# Substitutions in an antibody Fv against a Paraburkholderia tail assembly chaperone

The target was a tail assembly chaperone from Paraburkholderia: MPYVLAKNPTFTTLVRVVEPGTADDGSLETHEFTAEFKRLKRDEAEALMKSGQLAYVVLADVLVGWSGLKGEDGAVLPFTTQYRDALLQIPHAIVALWDAFLLNTSGAARKN

The starting heavy chain (HC) and light chain (LC), each numbered sequentially, were: VH: EVTLKESGPALVKPTQTLTLTCTFSGFSLGTDVIEAGWIRQPPGKALEWLANILMFDVKNYNPSLKNRLTISKDTSKNQVVLTMTNMDPVDTATYYCARFHVIYIDVWGQGTMVTVSS VL: DIQMTQSPSSLSASVGDRVTITCLASEDIYNYLAWYQQKPGKAPKLLIYAASVLQSGVPSRFSGSGSGTDYTLTISSLQPEDFATYYCQQLAQPPYTFGGGTKVEIK

The two are predicted to dock like this:
Amino acid sequence: MPYVLAKNPTFTTLVRVVEPGTADDGSLETHEFTAEFKRLKRDEAEALMKSGQLAYVVLADVLVGWSGLKGEDGAVLPFTTQYRDALLQIPHAIVALWDAFLLNTSGAARKN
Amino acid sequence: EVTLKESGPALVKPTQTLTLTCTFSGFSLGTDVIEAGWIRQPPGKALEWLANILMFDVKNYNPSLKNRLTISKDTSKNQVVLTMTNMDPVDTATYYCARFHVIYIDVWGQGTMVTVSS
Amino acid sequence: DIQMTQSPSSLSASVGDRVTITCLASEDIYNYLAWYQQKPGKAPKLLIYAASVLQSGVPSRFSGSGSGTDYTLTISSLQPEDFATYYCQQLAQPPYTFGGGTKVEIK
């Protein structure tokens, strides 16, 4: 299919957060949701990544929505700046969001 | 499995330029998200961070070694390269390359010992 | 630059002892702190990241705590294989400085 120059200011992607399981046996738990990020041009992304900014600051700027993110009670959480900031306090979420944003912004190939 | 291997001279004379190469296996610098860098450790002393290279060719250097360090990547060879000019005996150390994820280093090379002999 | 002051520089302890190692940052690092174990002649190995998150495959006797400028690595029951030097590293801002190290010797 021919590539169409994107006009949308954002894109969405699956985010897979991997965390240690609650059992003390070394198991891992995977949690998935869809995140919506600002679509940056290369020079904008490069400027944002230039040294000094903390990962959560960068992500707070570029993360603009989500769907399918659930709270502890199983209810879907709406995107708000309060919930965004709470999510960005979780180390495993930062790693997952960072990787998803960079992979899709850089044009890097996904694994298979 | 991702592995990193340092290569370069074991012995360098003072004032010479050191070039170290880190070769990645199990990952592609051209197609995977990767952040990489270099750390050194003088014999019996603490670890010292030197430089990293991020996505979009963003580079950071230890300011105490400013103007002596250059980091680059060669995606066709799957390598990250560190150049350090004007070597001195105090620069004798084991040099490690490492893969960074935004909040930690998860893979280290085995290290290469570089001796600067006056 | 953020300075990392690690203490003690060395310690001796017996198998089964609780061991505590501290790192003080010269400014807030927002829990962007990693702990590494290094055995003689080997590259460092990641134990804990984000101040308190245990890396996969690391025994549960290792734990990290702290916030702001004060961080702690704890080994709840020291084992013979824990003889090593331990380093903290801040990853809040470059240069990503390490602590001076703590050599743990088993009596």

All structures and changes in binding were computed, and none was checked by measurement.

## Round 1: HC V102→Y / LC A92→W

I'd call HC V102→Y / LC A92→W a heavy loser for predicted binding. HC V102, in CDR-H3, had rested against target W98, while LC A92, in CDR-L3, had grazed target G52 and L54. With both enlarged, the antibody could not be placed reliably. Crowding was plausible, though either ring could have been responsible. The starting design remained the incumbent.

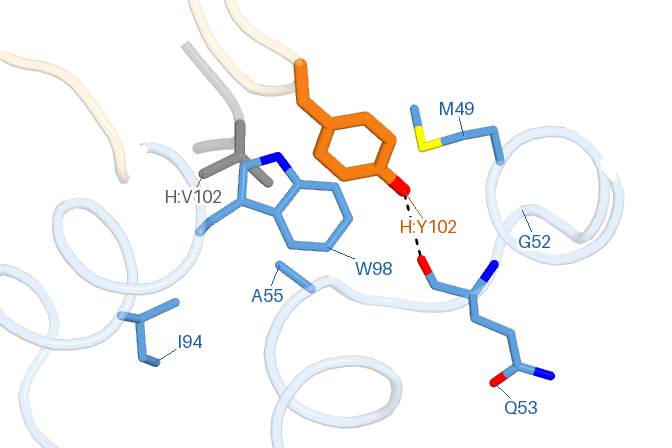
HC V102→Y is shown with the old side chain in gray, the new one in orange and target residues, including A55, I94 and W98, in blue. Each close-up shows one of several predicted models, with close polar atoms joined by dashes; the text counts only contacts that most of the models share.

## Round 2: LC Y49→F / LC Y96→S

LC Y49→F / LC Y96→S left the modelled hold on the target far tighter than the incumbent's. Framework residue LC Y49 had hydrogen-bonded to target H92. Phenylalanine, lacking the hydroxyl, instead lay against target P91 and H92, whose rings may suit a nonpolar face. LC position 96, in CDR-L3, made no lasting contact either way.

Elsewhere, HC V33 gained contact with target D99, and HC M55 lost target M49. The contacts pointed toward LC F49, but this round could not separate the substitutions. Both were carried forward.

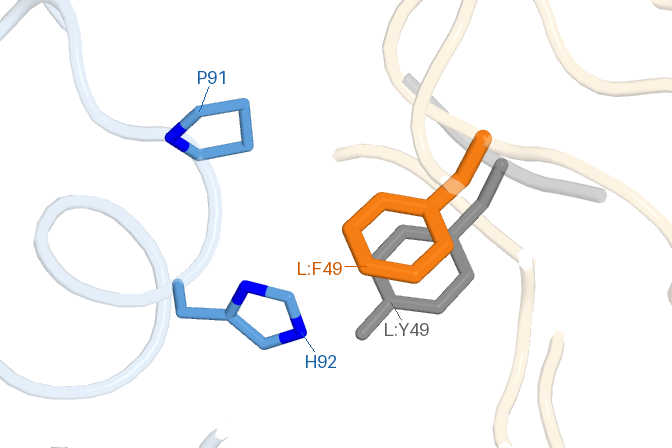
LC Y49→F is shown beside target P91 and H92.

## Round 3: HC M55→P

Seemingly, the HC M55→P variant's computed affinity was about the same as the incumbent's. Both side chains at this CDR-H2 position touched target L102, suggesting that either could supply the nonpolar contact. HC H101 gained a hydrogen bond to target D99 as HC V33 lost touch with that residue. Methionine stayed.

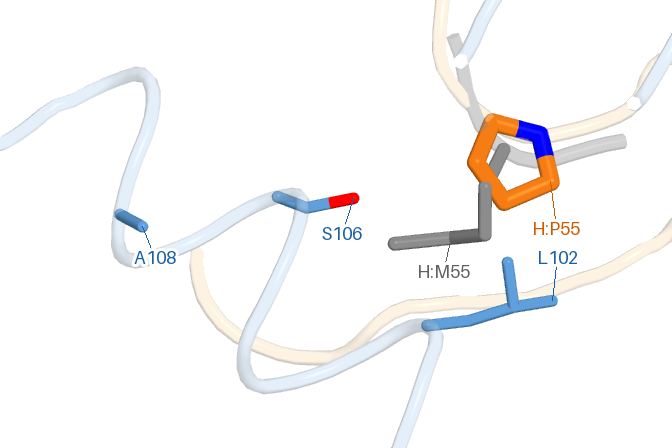
HC M55→P is shown with target L102, S106 and A108.

## Round 4: HC V102→W

I'd call HC V102→W a loser for predicted binding, by a wide margin. Valine had nestled against target V95 and W98, whereas tryptophan yielded no trustworthy model of the complex. Since both are hydrophobic, this lone substitution suggested a limit on size, consistent with the tyrosine in round 1. Valine was kept.

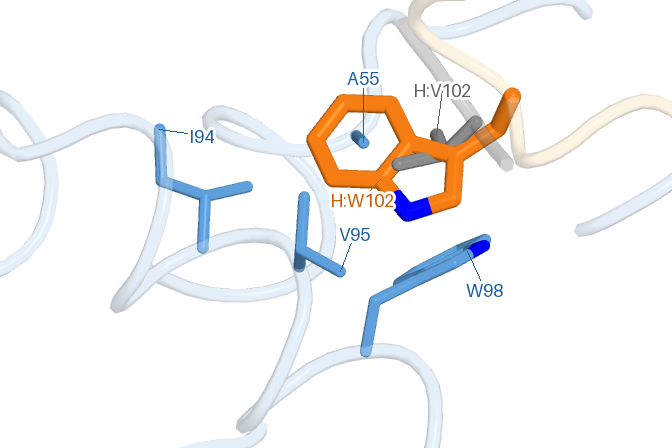
HC V102→W is shown among target A55, I94, V95 and W98.

## Round 5: HC L54→N / HC I103→F

HC L54→N / HC I103→F left the predicted hold tighter than the incumbent's. In CDR-H3, HC I103 had touched target P91 and V95, and phenylalanine reached target I94 as well. In CDR-H2, HC L54 had lacked a stable partner, and asparagine only brushed target M49.

HC I34 also settled against target D99, L102 and L103, while HC V33 lost target D99 and L103, and LC F49 lost target P91. Fuller coverage of a hydrophobic helical patch by the new ring was a plausible cause, though it was not isolated. The pair joined the incumbent.

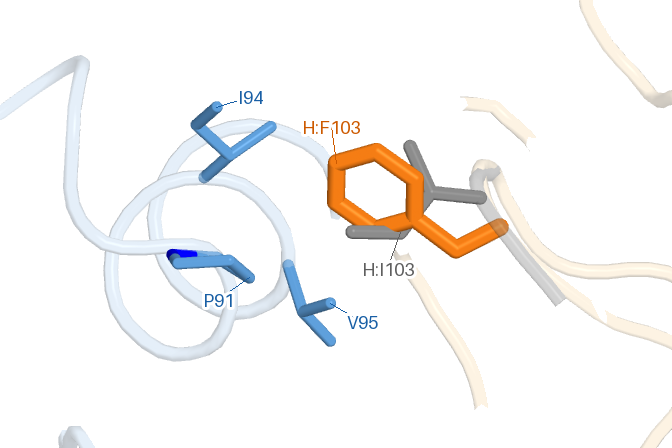
HC I103→F is shown with target P91, I94 and V95.

## Round 6: LC S96→Y

The LC S96→Y variant's computed affinity appeared to match the incumbent's. Neither residue engaged the target steadily, and serine stayed. Reversing half of a pair is informative: this result suggested that LC F49 had driven the gain in round 2, although the background had since changed.

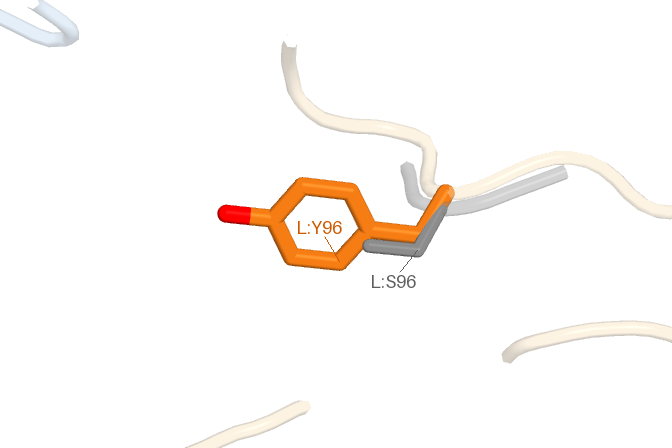
LC S96→Y is shown with no target residue near enough to draw.

## Round 7: HC V102→Y / HC Y104→L

I'd call HC V102→Y / HC Y104→L a major loss for expected binding. HC V102 had contacted target V95 and W98, and its CDR-H3 neighbour HC Y104 had skimmed target V95. The variant had no dependable bound arrangement. Leucine's share was unknown, but a large ring at HC position 102 was again the suspect. Neither substitution was kept.

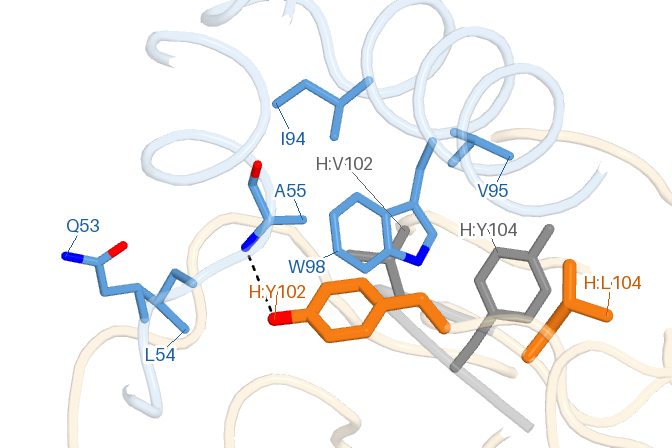
HC V102→Y / HC Y104→L is shown with target residues including A55, V95 and W98.

## Round 8: HC D57→E / LC A92→Y

HC D57→E / LC A92→Y left the modelled hold far looser than the incumbent's. Neither acid at HC position 57, in CDR-H2, had a steady target partner. LC Y92 leaned on target L54, which alanine had only grazed, and LC V53 picked up target H92. However, LC Y32 lost its hydrogen bond to the backbone of target Y56. The added bulk may have disturbed an interaction worth more than the new packing. The incumbent stood.

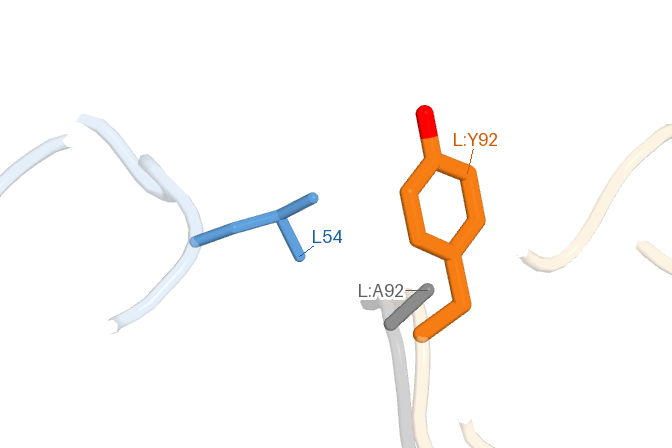
LC A92→Y is shown beside target L54.

## Round 9: HC F56→D / LC F49→H

Seemingly, the HC F56→D / LC F49→H variant's predicted affinity was far below the incumbent's. HC F56, in CDR-H2, had covered target A45, M49, L102 and S106, while LC F49 had touched target H92. No reliable complex emerged afterward. Burying a charge against a largely nonpolar surface is costly, so aspartate was a likely culprit, but the more polar histidine could have contributed. Both phenylalanines stayed.

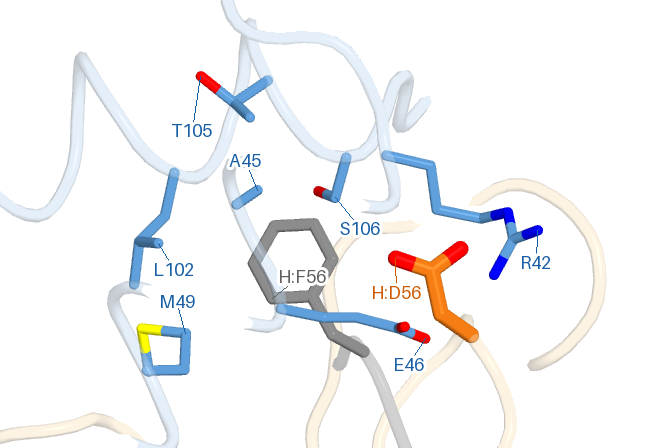
HC F56→D is shown with target residues including A45, M49, L102 and S106.

## Round 10: LC V53→I

I'd call LC V53→I a loser for computed binding. Valine, in CDR-L2, had rested on target P91, and isoleucine touched both target P91 and H92. The contacts alone did not explain the decline, though the longer side chain may have fitted less comfortably. The incumbent was unchanged.

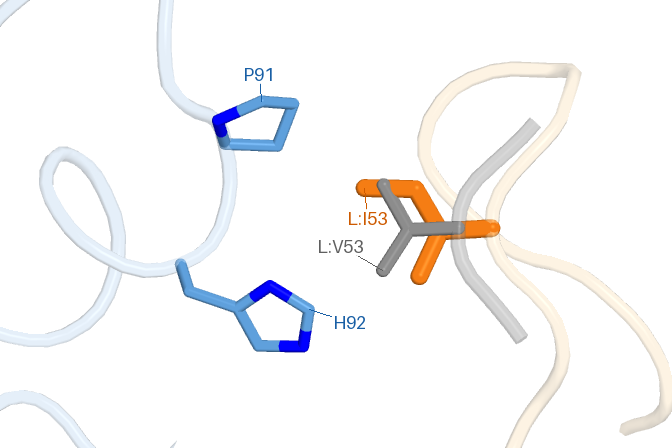
LC V53→I is shown next to target P91 and H92.

## Round 11: HC F103→D / LC V53→W

HC F103→D / LC V53→W left the predicted hold much looser than the incumbent's. HC F103 had covered target P91, I94 and V95, with LC V53 also on target P91. The variant's placement was too uncertain to assign contacts. Charge on a hydrophobic patch, excess bulk beside the proline, or both could have been responsible. The pair was dropped.

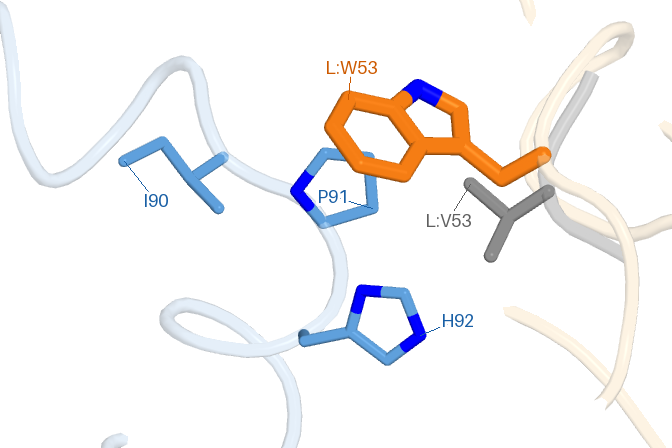
LC V53→W is shown with target I90, P91 and H92.

## Round 12: LC V53→G

The LC V53→G variant's modelled affinity appeared higher than the incumbent's. Glycine gave up valine's packing against target P91 and only brushed target P91 and H92. Meanwhile, LC F49 gained target P91 and V95, and HC Y104 settled onto target V95. Contacts lapsed between HC F56 and target L102, HC V102 and target V95, and HC F103 and target P91.

Removing the side chain may have let nearby rings seat better, a reading that also fitted the isoleucine result. This variant became the incumbent.

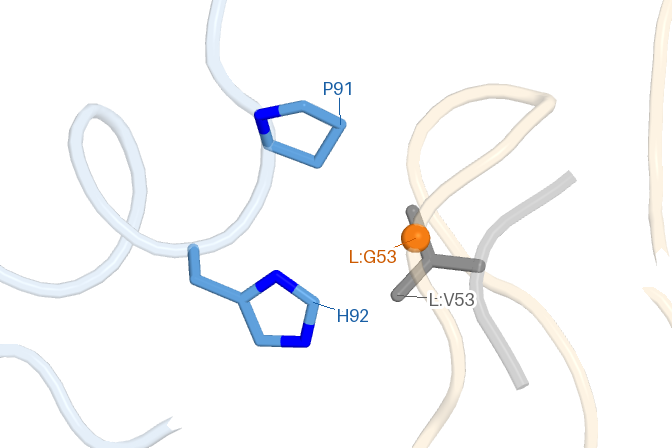
LC V53→G is shown beside target P91 and H92.

## Round 13: HC I34→L / LC F49→Y

I'd call HC I34→L / LC F49→Y a setback for predicted binding. Leucine, in CDR-H1, kept isoleucine's contacts with target D99, L102 and L103. Tyrosine kept phenylalanine's with target P91, H92 and V95, and HC F103 gained target A55. These contacts offered no clear explanation. A cost for burying the restored hydroxyl would have agreed with round 2, but leucine's different branching could also have mattered. Neither was retained.

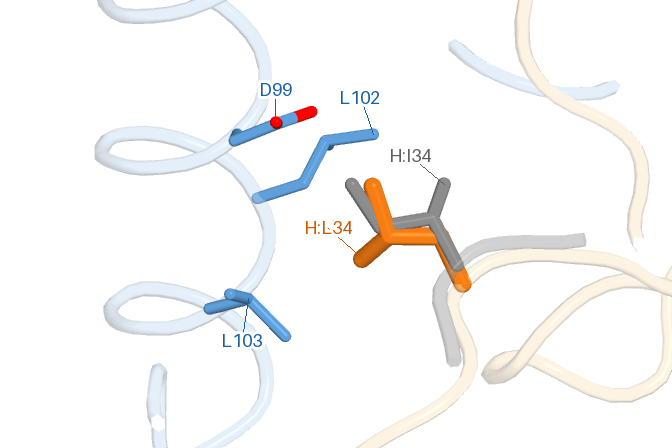
HC I34→L is shown with target D99, L102 and L103.

## Round 14: LC Y32→R

LC Y32→R left the computed hold far looser than the incumbent's. This CDR-L1 tyrosine had lain against target L54 and Y56 and, in the incumbent, hydrogen-bonded to the backbone of target A55. Arginine kept only target L54. Its flexible, charged side chain apparently could not replace a ring that combined packing with a well-placed hydrogen bond. Tyrosine stayed.

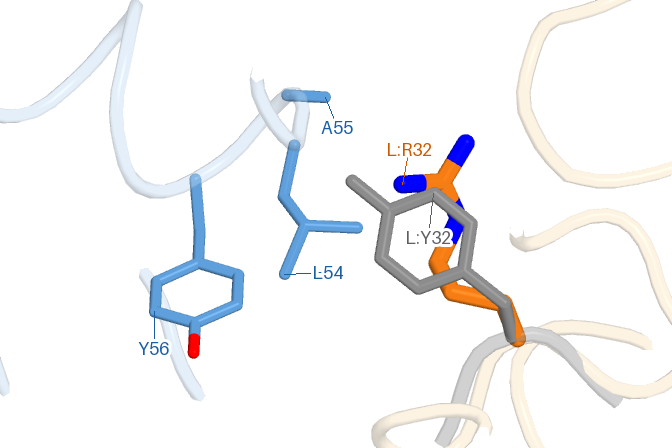
LC Y32→R is shown with target L54, A55 and Y56.

## Round 15: HC Y104→G / LC Q93→L

Seemingly, the HC Y104→G / LC Q93→L variant's expected affinity was about level with the incumbent's. Glycine lost the tyrosine's contact with target V95, while LC position 93, in CDR-L3, had no steady partner before or after. The lost contact was perhaps dispensable because other rings also covered that valine. The incumbent was retained.

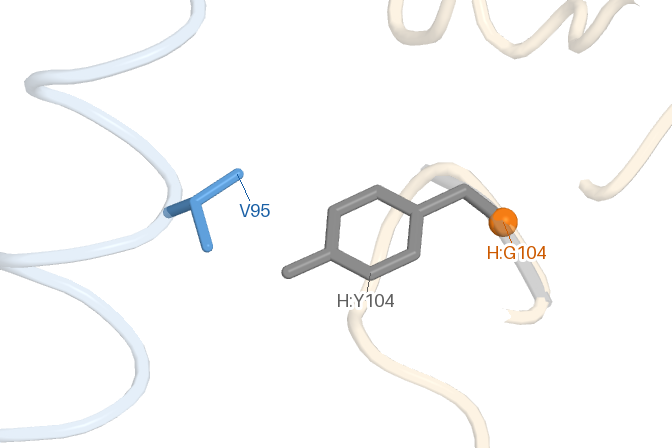
HC Y104→G is shown beside target V95.

## The final design: HC L54→N / HC I103→F / LC Y49→F / LC V53→G / LC Y96→S

The round 12 variant was the best overall, with predicted binding far stronger than the starting design's.

Its sequence was: VH: EVTLKESGPALVKPTQTLTLTCTFSGFSLGTDVIEAGWIRQPPGKALEWLANINMFDVKNYNPSLKNRLTISKDTSKNQVVLTMTNMDPVDTATYYCARFHVFYIDVWGQGTMVTVSS VL: DIQMTQSPSSLSASVGDRVTITCLASEDIYNYLAWYQQKPGKAPKLLIFAASGLQSGVPSRFSGSGSGTDYTLTISSLQPEDFATYYCQQLAQPPSTFGGGTKVEIK

Its interface was modelled with confidence. Beyond the contacts around the substituted positions, LC L54 touched target P20 and made a backbone hydrogen bond to target H92, while framework residue LC S60 hydrogen-bonded to target D24.

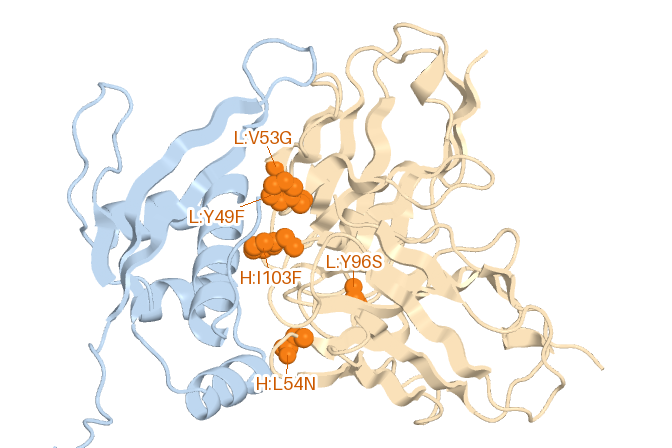
The final complex is shown with the target in pale blue, the binder in pale orange and side chains that differ from the start as orange spheres.

## What the predictions favored

The predictions favored nonpolar side chains fitted to the target's helices. Phenylalanine suited LC position 49, against target P91, H92 and V95, and HC position 103, against target Y56, I94 and V95. HC F56 covered the surface around target A45 and M49, and HC I34 met target D99, L102 and L103. Those preferences rested on paired substitutions. Single substitutions gave firmer support to tyrosine at LC position 32 for packing and a hydrogen bond to the target backbone, compact valine at HC position 102 against target W98, and glycine at LC position 53.

The predictions argued against large aromatics at HC position 102, arginine at LC position 32 and added bulk at LC position 53. Less conclusively, they disfavored large rings at LC position 92, aspartate at HC positions 56 and 103, and more polar rings at LC position 49. Overall, they favored keeping the central aromatic side chains well seated and leaving room around them, even at the cost of a neighbouring contact.